Interviewer: The target is tubulin-specific chaperone A from Harpellales, possibly just one domain of it: MKKSAYCKASVLHSPQRSENMSSLRALKIKTGSLSRLIKDKTVYLNEAEEVKEKISKLIEAKADEWDIKKQREILEETLGMLPGCDKRIAIARQDLENLVGTSELEQAKSLLENTAL

The starting binder is a nanobody, numbered sequentially rather than by an antibody scheme: QVQLVESGGGLVQAGGSLRLSCTASGRTDGIYRVAWFRQAPGKEREFLATVLTIVDLTYYMDSVKGRFTISRDKGKNTVYLQMDSLKPEDTAVYYCTAADFDDDDTQYWGQGTQVTVSS

Predicted complex (target, then binder):
């Protein structure tokens, strides 16, 4: 069974070996979380730009003041989400940067243990 | 399933440069991490550098920082390792690896490409 890392990981998947699995799993999870946070911010940025364009068109068309006010409220709410997005992104990026070196070294050690045969 | 193919290895004189390529094929949209390793004859496999591709974050071991650089071509599913100021001790088989969101414990490995640095 020369793909022994997989088969051996099942046998070696004791609670103590989960430290290596936790590092690699944590790397995967934190990378995915950061990617999702960045995508979430991008969605808000795109929505804000769409609302700004709607407001410009409404003003140009001399639309009812209530319609313009409604769009400005939507823009304010959308922009209000950005500081929270930025904070969460910064925290997640720092967590990931702190983890990368450790996770790669743990992966390298695990590979040596499983491929020495 | 993902297949990785390394290329660009060869013979080069000390002080020279090479660019290795790692091209992925198959179901590649889940790949979040690509890393480079090397193994010299009779020695253990050594981690060199990684890129977390979906967030564009790179990390280099001190032994290669400043001499080796990872870059990517998303359109070709290819990660490059630019190796400058090569030394005889850089002689090894170089491997790329990739990790996928759908697979917790397994990395895909290429077949390797030989780099030989002569004095």
């Amino acid at each position: 069974m020369k793909k022994s890392a997989y088969c051996k990981a099942s046998v070696l998947h004791s609670p103590q070996r989960s430290e290596n699995m936790s590092s690699l799993r944590a790397l995967k999870i934190k990378t995915g979380s950061l990617s999702r946070l960045i995508k979430d911010k991008t969605v808000y940025l795109n929505e804000a730009e769409e609302v700004k364009e709607k407001i410009s068109k409404l003003i140009e068309a001399k639309a009812d003041e209530w319609d313009i006010k409604k769009q400005r409220e939507i823009l304010e709410e959308t922009l209000g989400m950005l500081p929270g997005c930025d904070k969460r992104i910064a925290i997640a990026r720092q967590d990931l940067e702190n983890l990368v070196g450790t996770s790669e070294l743990e992966q390298a050690k695990s590979l040596l243990e499983n491929t020495a045969l | 399933q993902v297949q990785l193919v390394e290329s660009g290895g060869g013979l080069v004189q000390a002080g020279g440069s090479l660019r290795l390529s790692c091209t992925a094929s198959g179901r590649t949209d889940g790949i979040y991490r690509v890393a480079w390793f090397r193994q010299a004859p009779g020695k253990e496999r050594e981690f060199l550098a990684t890129v977390l591709t979906i967030v564009d974050l790179t990390y280099y071991m001190d032994s290669v920082k400043g001499r080796f650089t990872i870059s990517r071509d998303k359109g070709k599913n290819t990660v490059y390792l630019q190796m400058d100021s090569l030394k005889p001790e850089d002689t090894a088989v170089y491997y790329c690896t990739a990790a996928d969101f759908d697979d917790d414990d397994t990395q895909y490995w290429g077949q390797g490409t030989q780099v030989t640095v002569s004095s």

How does it sit?

Designer: Across two helical stretches of the target. CDR1 and CDR3 meet the one around Lys28, the framework covers the other around Ala108, and CDR2 spans both. The binder's Arg33 forms a salt bridge with target Glu104, and its Thr50 hydrogen-bonds to the same residue. Every structure and effect on binding here comes from computation, not experiment.

Interviewer: Is binding preserved in the Y32D/L52V variant?

Designer: No, it's predicted to be reduced. The binder's Tyr32, in CDR1, rests against target Lys28 and Thr31, and its Leu52, in CDR2, against Leu27 and Leu96. The variant has no reliable pose. Both substitutions remove nonpolar surface, so either could be responsible. The starting design remains our template, the best so far.

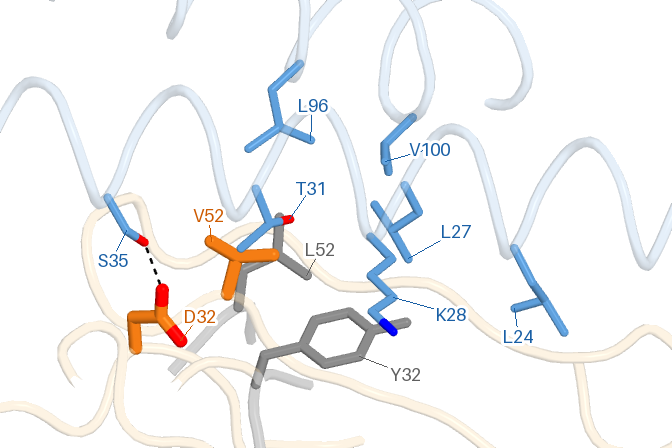
Y32D/L52V near target Leu27, Lys28, Thr31 and Leu96, with old side chains gray, new ones orange and target residues blue. Each close-up shows one of several predicted models, with close polar atoms joined by dashes; a bond that most other predictions lack is treated as absent in the text.

Interviewer: Is L57I/F101M expected to enhance or reduce affinity?

Designer: Expected to enhance it greatly. In CDR2, Ile57 keeps leucine's contacts with target Leu96 and Glu97 and adds Arg93. In CDR3, Met101 still lies against target Lys28, but lacks phenylalanine's backbone hydrogen bond there and its contact with Gly32. The branched isoleucine may fit better, though I can't divide the credit. Both enter the template.

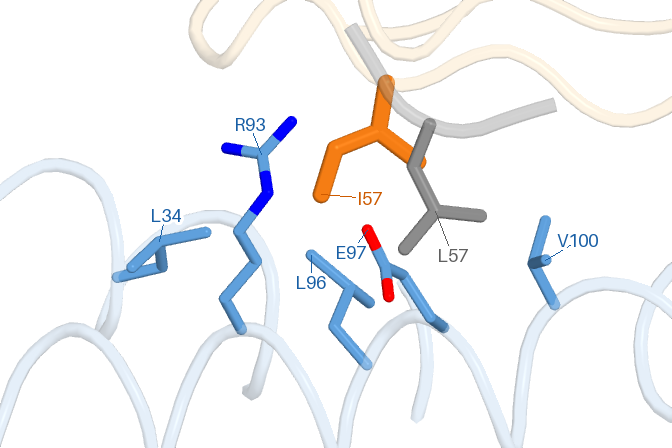
L57I beside target Arg93, Leu96 and Glu97.

Interviewer: How would L52D change the interaction?

Designer: It would weaken it sharply, in the prediction. Leu52 sits against the target's Leu27 and Leu96, and with aspartate no dependable pose emerges. Burying a charge between leucines probably costs water contacts that nothing replaces.

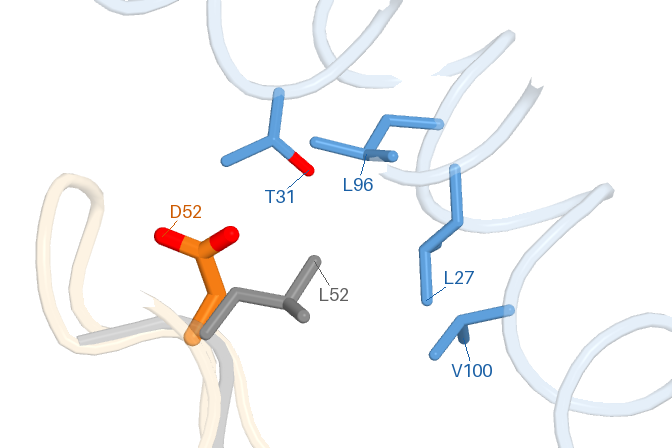
L52D laid onto the earlier pose, near target Leu27 and Leu96.

Interviewer: Does Q107L cost us anything in binding?

Designer: No, it's predicted to gain binding. This CDR3 position trades contact with target Leu24 for contact with the target's own Gln107, and binder Arg33 now also presses against Glu104. Leucine may be easier to shield from water than glutamine. It joins the template.

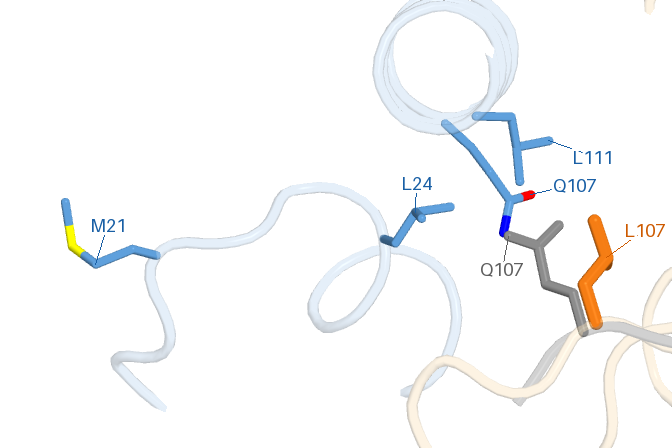
Q107L among target Leu24, Gln107 and Leu111.

Interviewer: Does binding survive V55S/I57K?

Designer: No, it's predicted to fall steeply, and the pose becomes uncertain. In the template's CDR2, Val55 touches target Thr31, Leu34 and Ser35, while Ile57 touches Arg93, Leu96 and Glu97. A hydroxyl and a charge probably suit those partly greasy surroundings poorly, though their effects aren't separated.

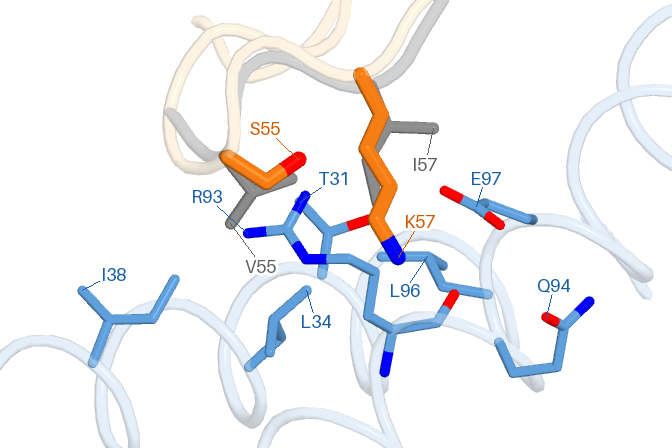
V55S/I57K laid onto the earlier pose, near target Thr31, Leu34, Arg93 and Leu96.

Interviewer: Would you expect Y32L/D103L to raise or lower affinity?

Designer: I'd expect it to be much lower. Binder Leu32 keeps tyrosine's contacts and adds target Leu27. In CDR3, Asp103 only grazes target Lys28, and its replacement has no lasting partner. Binder Ile54 also leaves Ser35, though new contacts form with target Met21 and Leu24. Losing the ring or the charge might matter, but the contacts don't settle it.

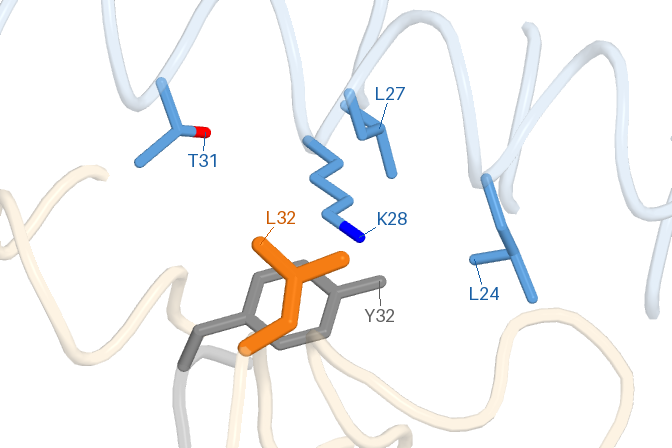
Y32L beside target Leu27, Lys28 and Thr31.

Interviewer: What would Y32W/D100A do to the interaction?

Designer: It's predicted to strengthen it. Binder Trp32 holds target Lys28 and Thr31, as tyrosine does, and also reaches Leu27. CDR3 position 100 just brushes Lys28 either way, and binder Arg33 loses some packing against Glu104. The broader ring plausibly covers the helix better, but the alanine may contribute too. The template takes both.

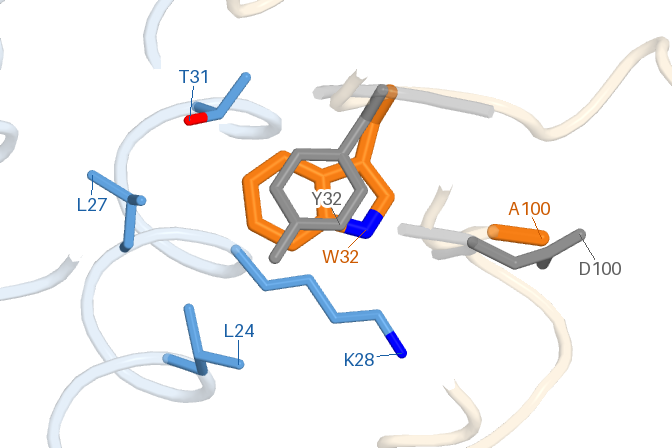
Y32W/D100A near target Leu27, Lys28 and Thr31.

Interviewer: Is there a price for I57R?

Designer: Yes, a large predicted loss of binding. The template's Ile57 lies against target Leu96 and Glu97, and with arginine the model can't place the binder convincingly. Pairing with Glu97 might seem attractive, but Arg93 is nearby and Leu96 probably needs a compact nonpolar neighbor.

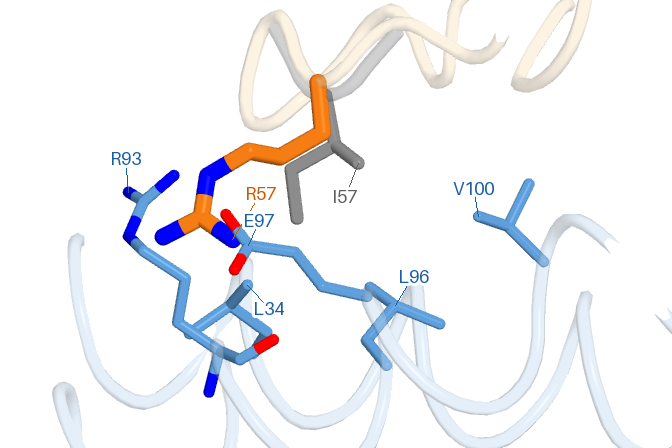
I57R laid onto the earlier pose, near target Arg93, Leu96 and Glu97.

Interviewer: Is binding maintained with W32N?

Designer: No, it's predicted to drop heavily. Asparagine keeps none of tryptophan's steady contacts with target Leu27, Lys28 and Thr31. The binder shifts, breaking its Arg33 salt bridge and the framework contacts of its Glu44 and Phe47. That suggests the large ring helps position the whole nanobody.

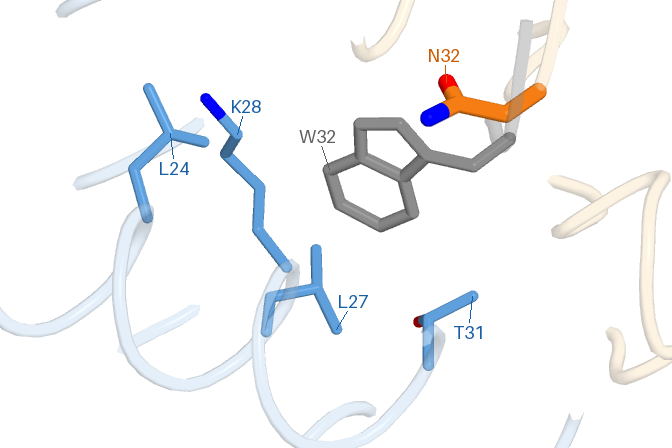
W32N near target Leu27, Lys28 and Thr31.

Interviewer: Should L52R enhance affinity or reduce it?

Designer: It's expected to reduce it severely. The template's Leu52 now nestles among target Leu27, Leu96 and Val100, and arginine yields no trustworthy pose. Both charges fare badly here, so the problem is probably charge in a hydrophobic patch, whatever its sign.

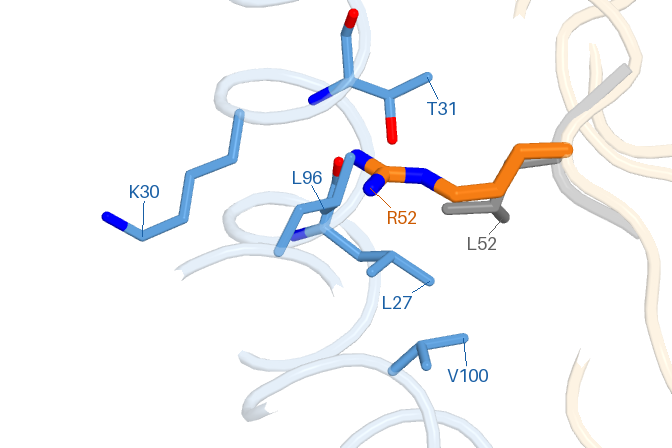
L52R laid onto the earlier pose, among target Leu27, Leu96 and Val100.

Interviewer: How would R33A affect the interaction?

Designer: It would weaken it considerably, by the prediction. Alanine removes CDR1's salt bridge with target Glu104 and makes no stable contact itself. Binder Trp32 picks up Leu24, but that apparently can't make up for leaving the glutamate without its positive partner.

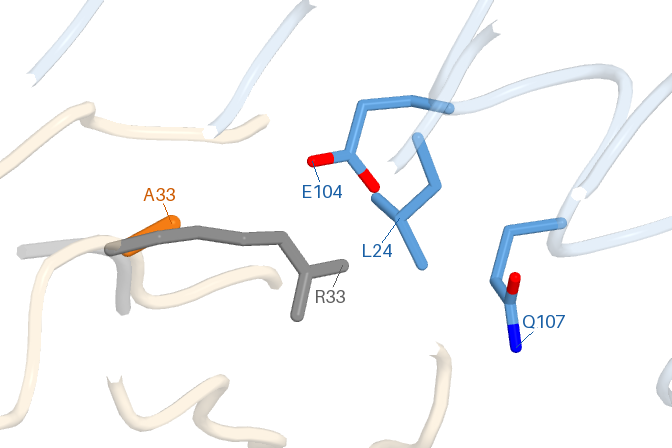
R33A near target Glu104 and Gln107.

Interviewer: Do we give up any binding with T50G?

Designer: Yes, binding is predicted to decline. Thr50, in CDR2, both touches and hydrogen-bonds to target Glu104, and glycine does neither. The pose moves, the Arg33 salt bridge breaks, and framework Phe37 leaves target Ala108 and Leu111. Binder Arg45 also approaches the like-charged Arg17. Despite new contacts with target Leu24, the threonine's support seems to be missed.

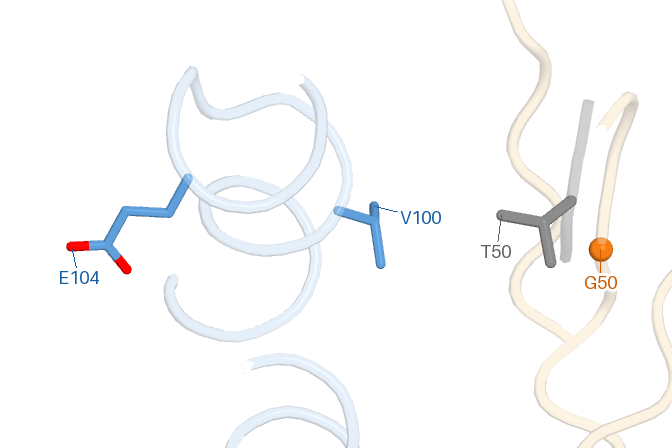
T50G beside target Val100 and Glu104.

Interviewer: Is binding preserved in the L52V/I57V round?

Designer: No, it's predicted to be far weaker. Binder Val57 retains target Leu96 and Glu97, but Val52 gives up Leu27, Leu96 and Val100 for Thr31. Binder Val55 leaves Thr31 and gains a backbone hydrogen bond to Arg93. I suspect valine is too short at 52, although this pair doesn't isolate that.

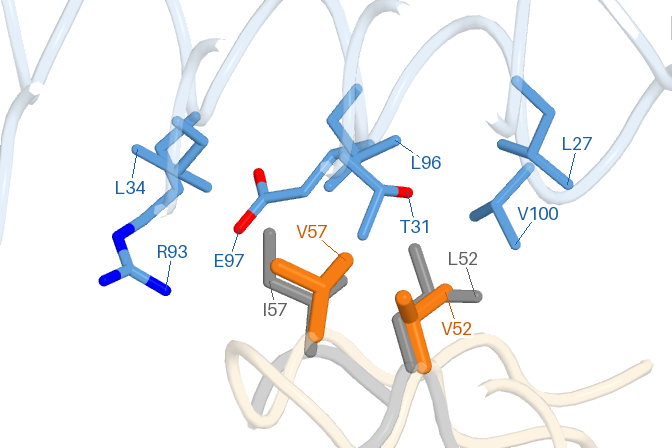
L52V/I57V near target Leu27, Thr31, Leu96 and Val100.

Interviewer: Is R33Q expected to help or hurt affinity?

Designer: Expected to hurt it badly. Glutamine only skims target Leu27, Glu104 and Gln107, with no salt bridge. The binder also loses Thr50's hydrogen bond and some framework contacts, while gaining packing elsewhere. Taken with alanine, this suggests the position needs arginine's charge and reach.

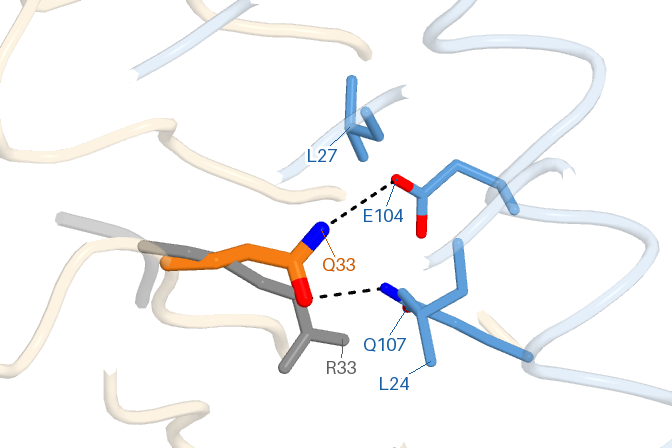
R33Q near target Leu27, Glu104 and Gln107.

Interviewer: How would L52F/V55I alter the interaction?

Designer: The model has it weakening greatly. Binder Phe52 keeps target Leu27 and Val100 but loses Leu96. Position 55 moves from Thr31, Leu34 and Ser35 to Arg93 and Leu96. The binder is displaced, losing its Arg33 salt bridge and Phe37 contacts. Together, the larger side chains may overfill the space between the helices.

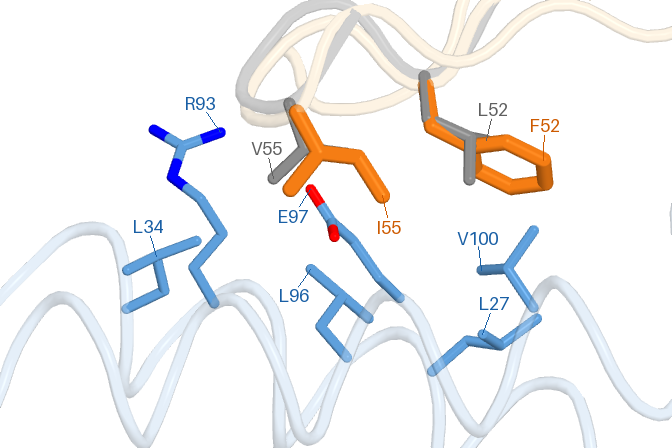
L52F/V55I near target Leu27, Leu96 and Val100, with the old binder laid onto the new pose.

Interviewer: Does A100Y/M101D cost any binding?

Designer: Yes, a great deal is predicted to be lost. Binder Tyr100 lacks even alanine's light touch on target Lys28. In this template Met101 both packs against Lys28 and makes a backbone hydrogen bond to it, and aspartate keeps only the bond. The pose shifts, and binder Trp109 leaves target Leu111. The lysine's carbon chain may need nonpolar cover, or tyrosine may disturb the loop.

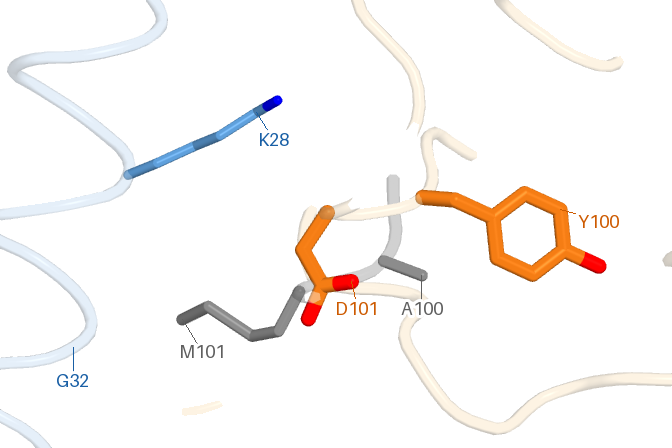
A100Y/M101D near target Lys28 and Gly32.

Interviewer: Does binding hold with I54K/Y59K?

Designer: No, it's predicted to be reduced. In CDR2, Lys54 keeps isoleucine's contact with target Thr31 but loses Ser35, while Lys59 touches Val100 and Gly101 as tyrosine does. The binder moves, and its Thr50 hydrogen bond disappears. Flexible lysines may brace the loop less well, though I can't say which matters more.

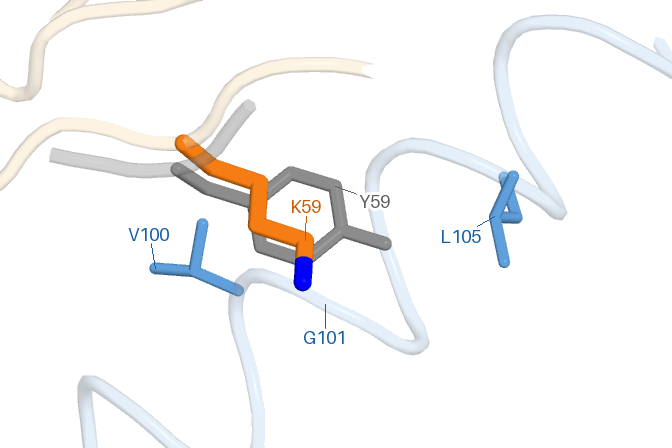
Y59K beside target Val100, Gly101 and Leu105.

Interviewer: Which design comes out best overall?

Designer: The template carrying Y32W/L57I/D100A/F101M/Q107L, with a confidently modelled interface and far better predicted binding than the start: QVQLVESGGGLVQAGGSLRLSCTASGRTDGIWRVAWFRQAPGKEREFLATVLTIVDITYYMDSVKGRFTISRDKGKNTVYLQMDSLKPEDTAVYYCTAAAMDDDDTLYWGQGTQVTVSS

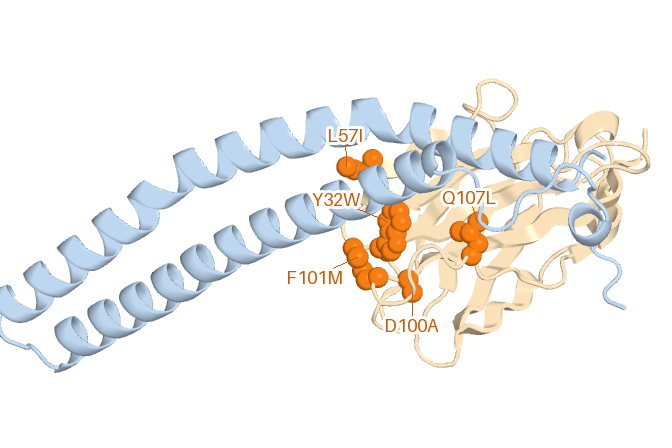
The final complex, with the target pale blue, the binder pale orange and side chains that differ from the start as orange spheres.

Interviewer: So what does this target want from a binder?

Designer: The predictions favor closely fitted nonpolar side chains beside a polar anchor. That means leucine at binder position 52 for target Leu27, Leu96 and Val100, isoleucine at 57 for Leu96 and Glu97, and a large aromatic at 32 over Leu27, Lys28 and Thr31. The anchor is binder Arg33 and Thr50, both holding target Glu104.

Leucine is favored at binder position 107. The best design also keeps Ile54, Val55 and Tyr59 in CDR2, and has Ala100 and Met101 in CDR3, though none is changed alone. Its Asp104 and Asp105 pair with target Lys28 and Arg25, while its Phe37 and Trp109 cover target Leu111.

The predictions argue against charge at binder position 52, arginine at 57, a small polar residue at 32, and removing either partner of target Glu104. Even staying hydrophobic isn't enough in CDR2, where both the smaller and the larger pair of substitutions are predicted to bind much more weakly.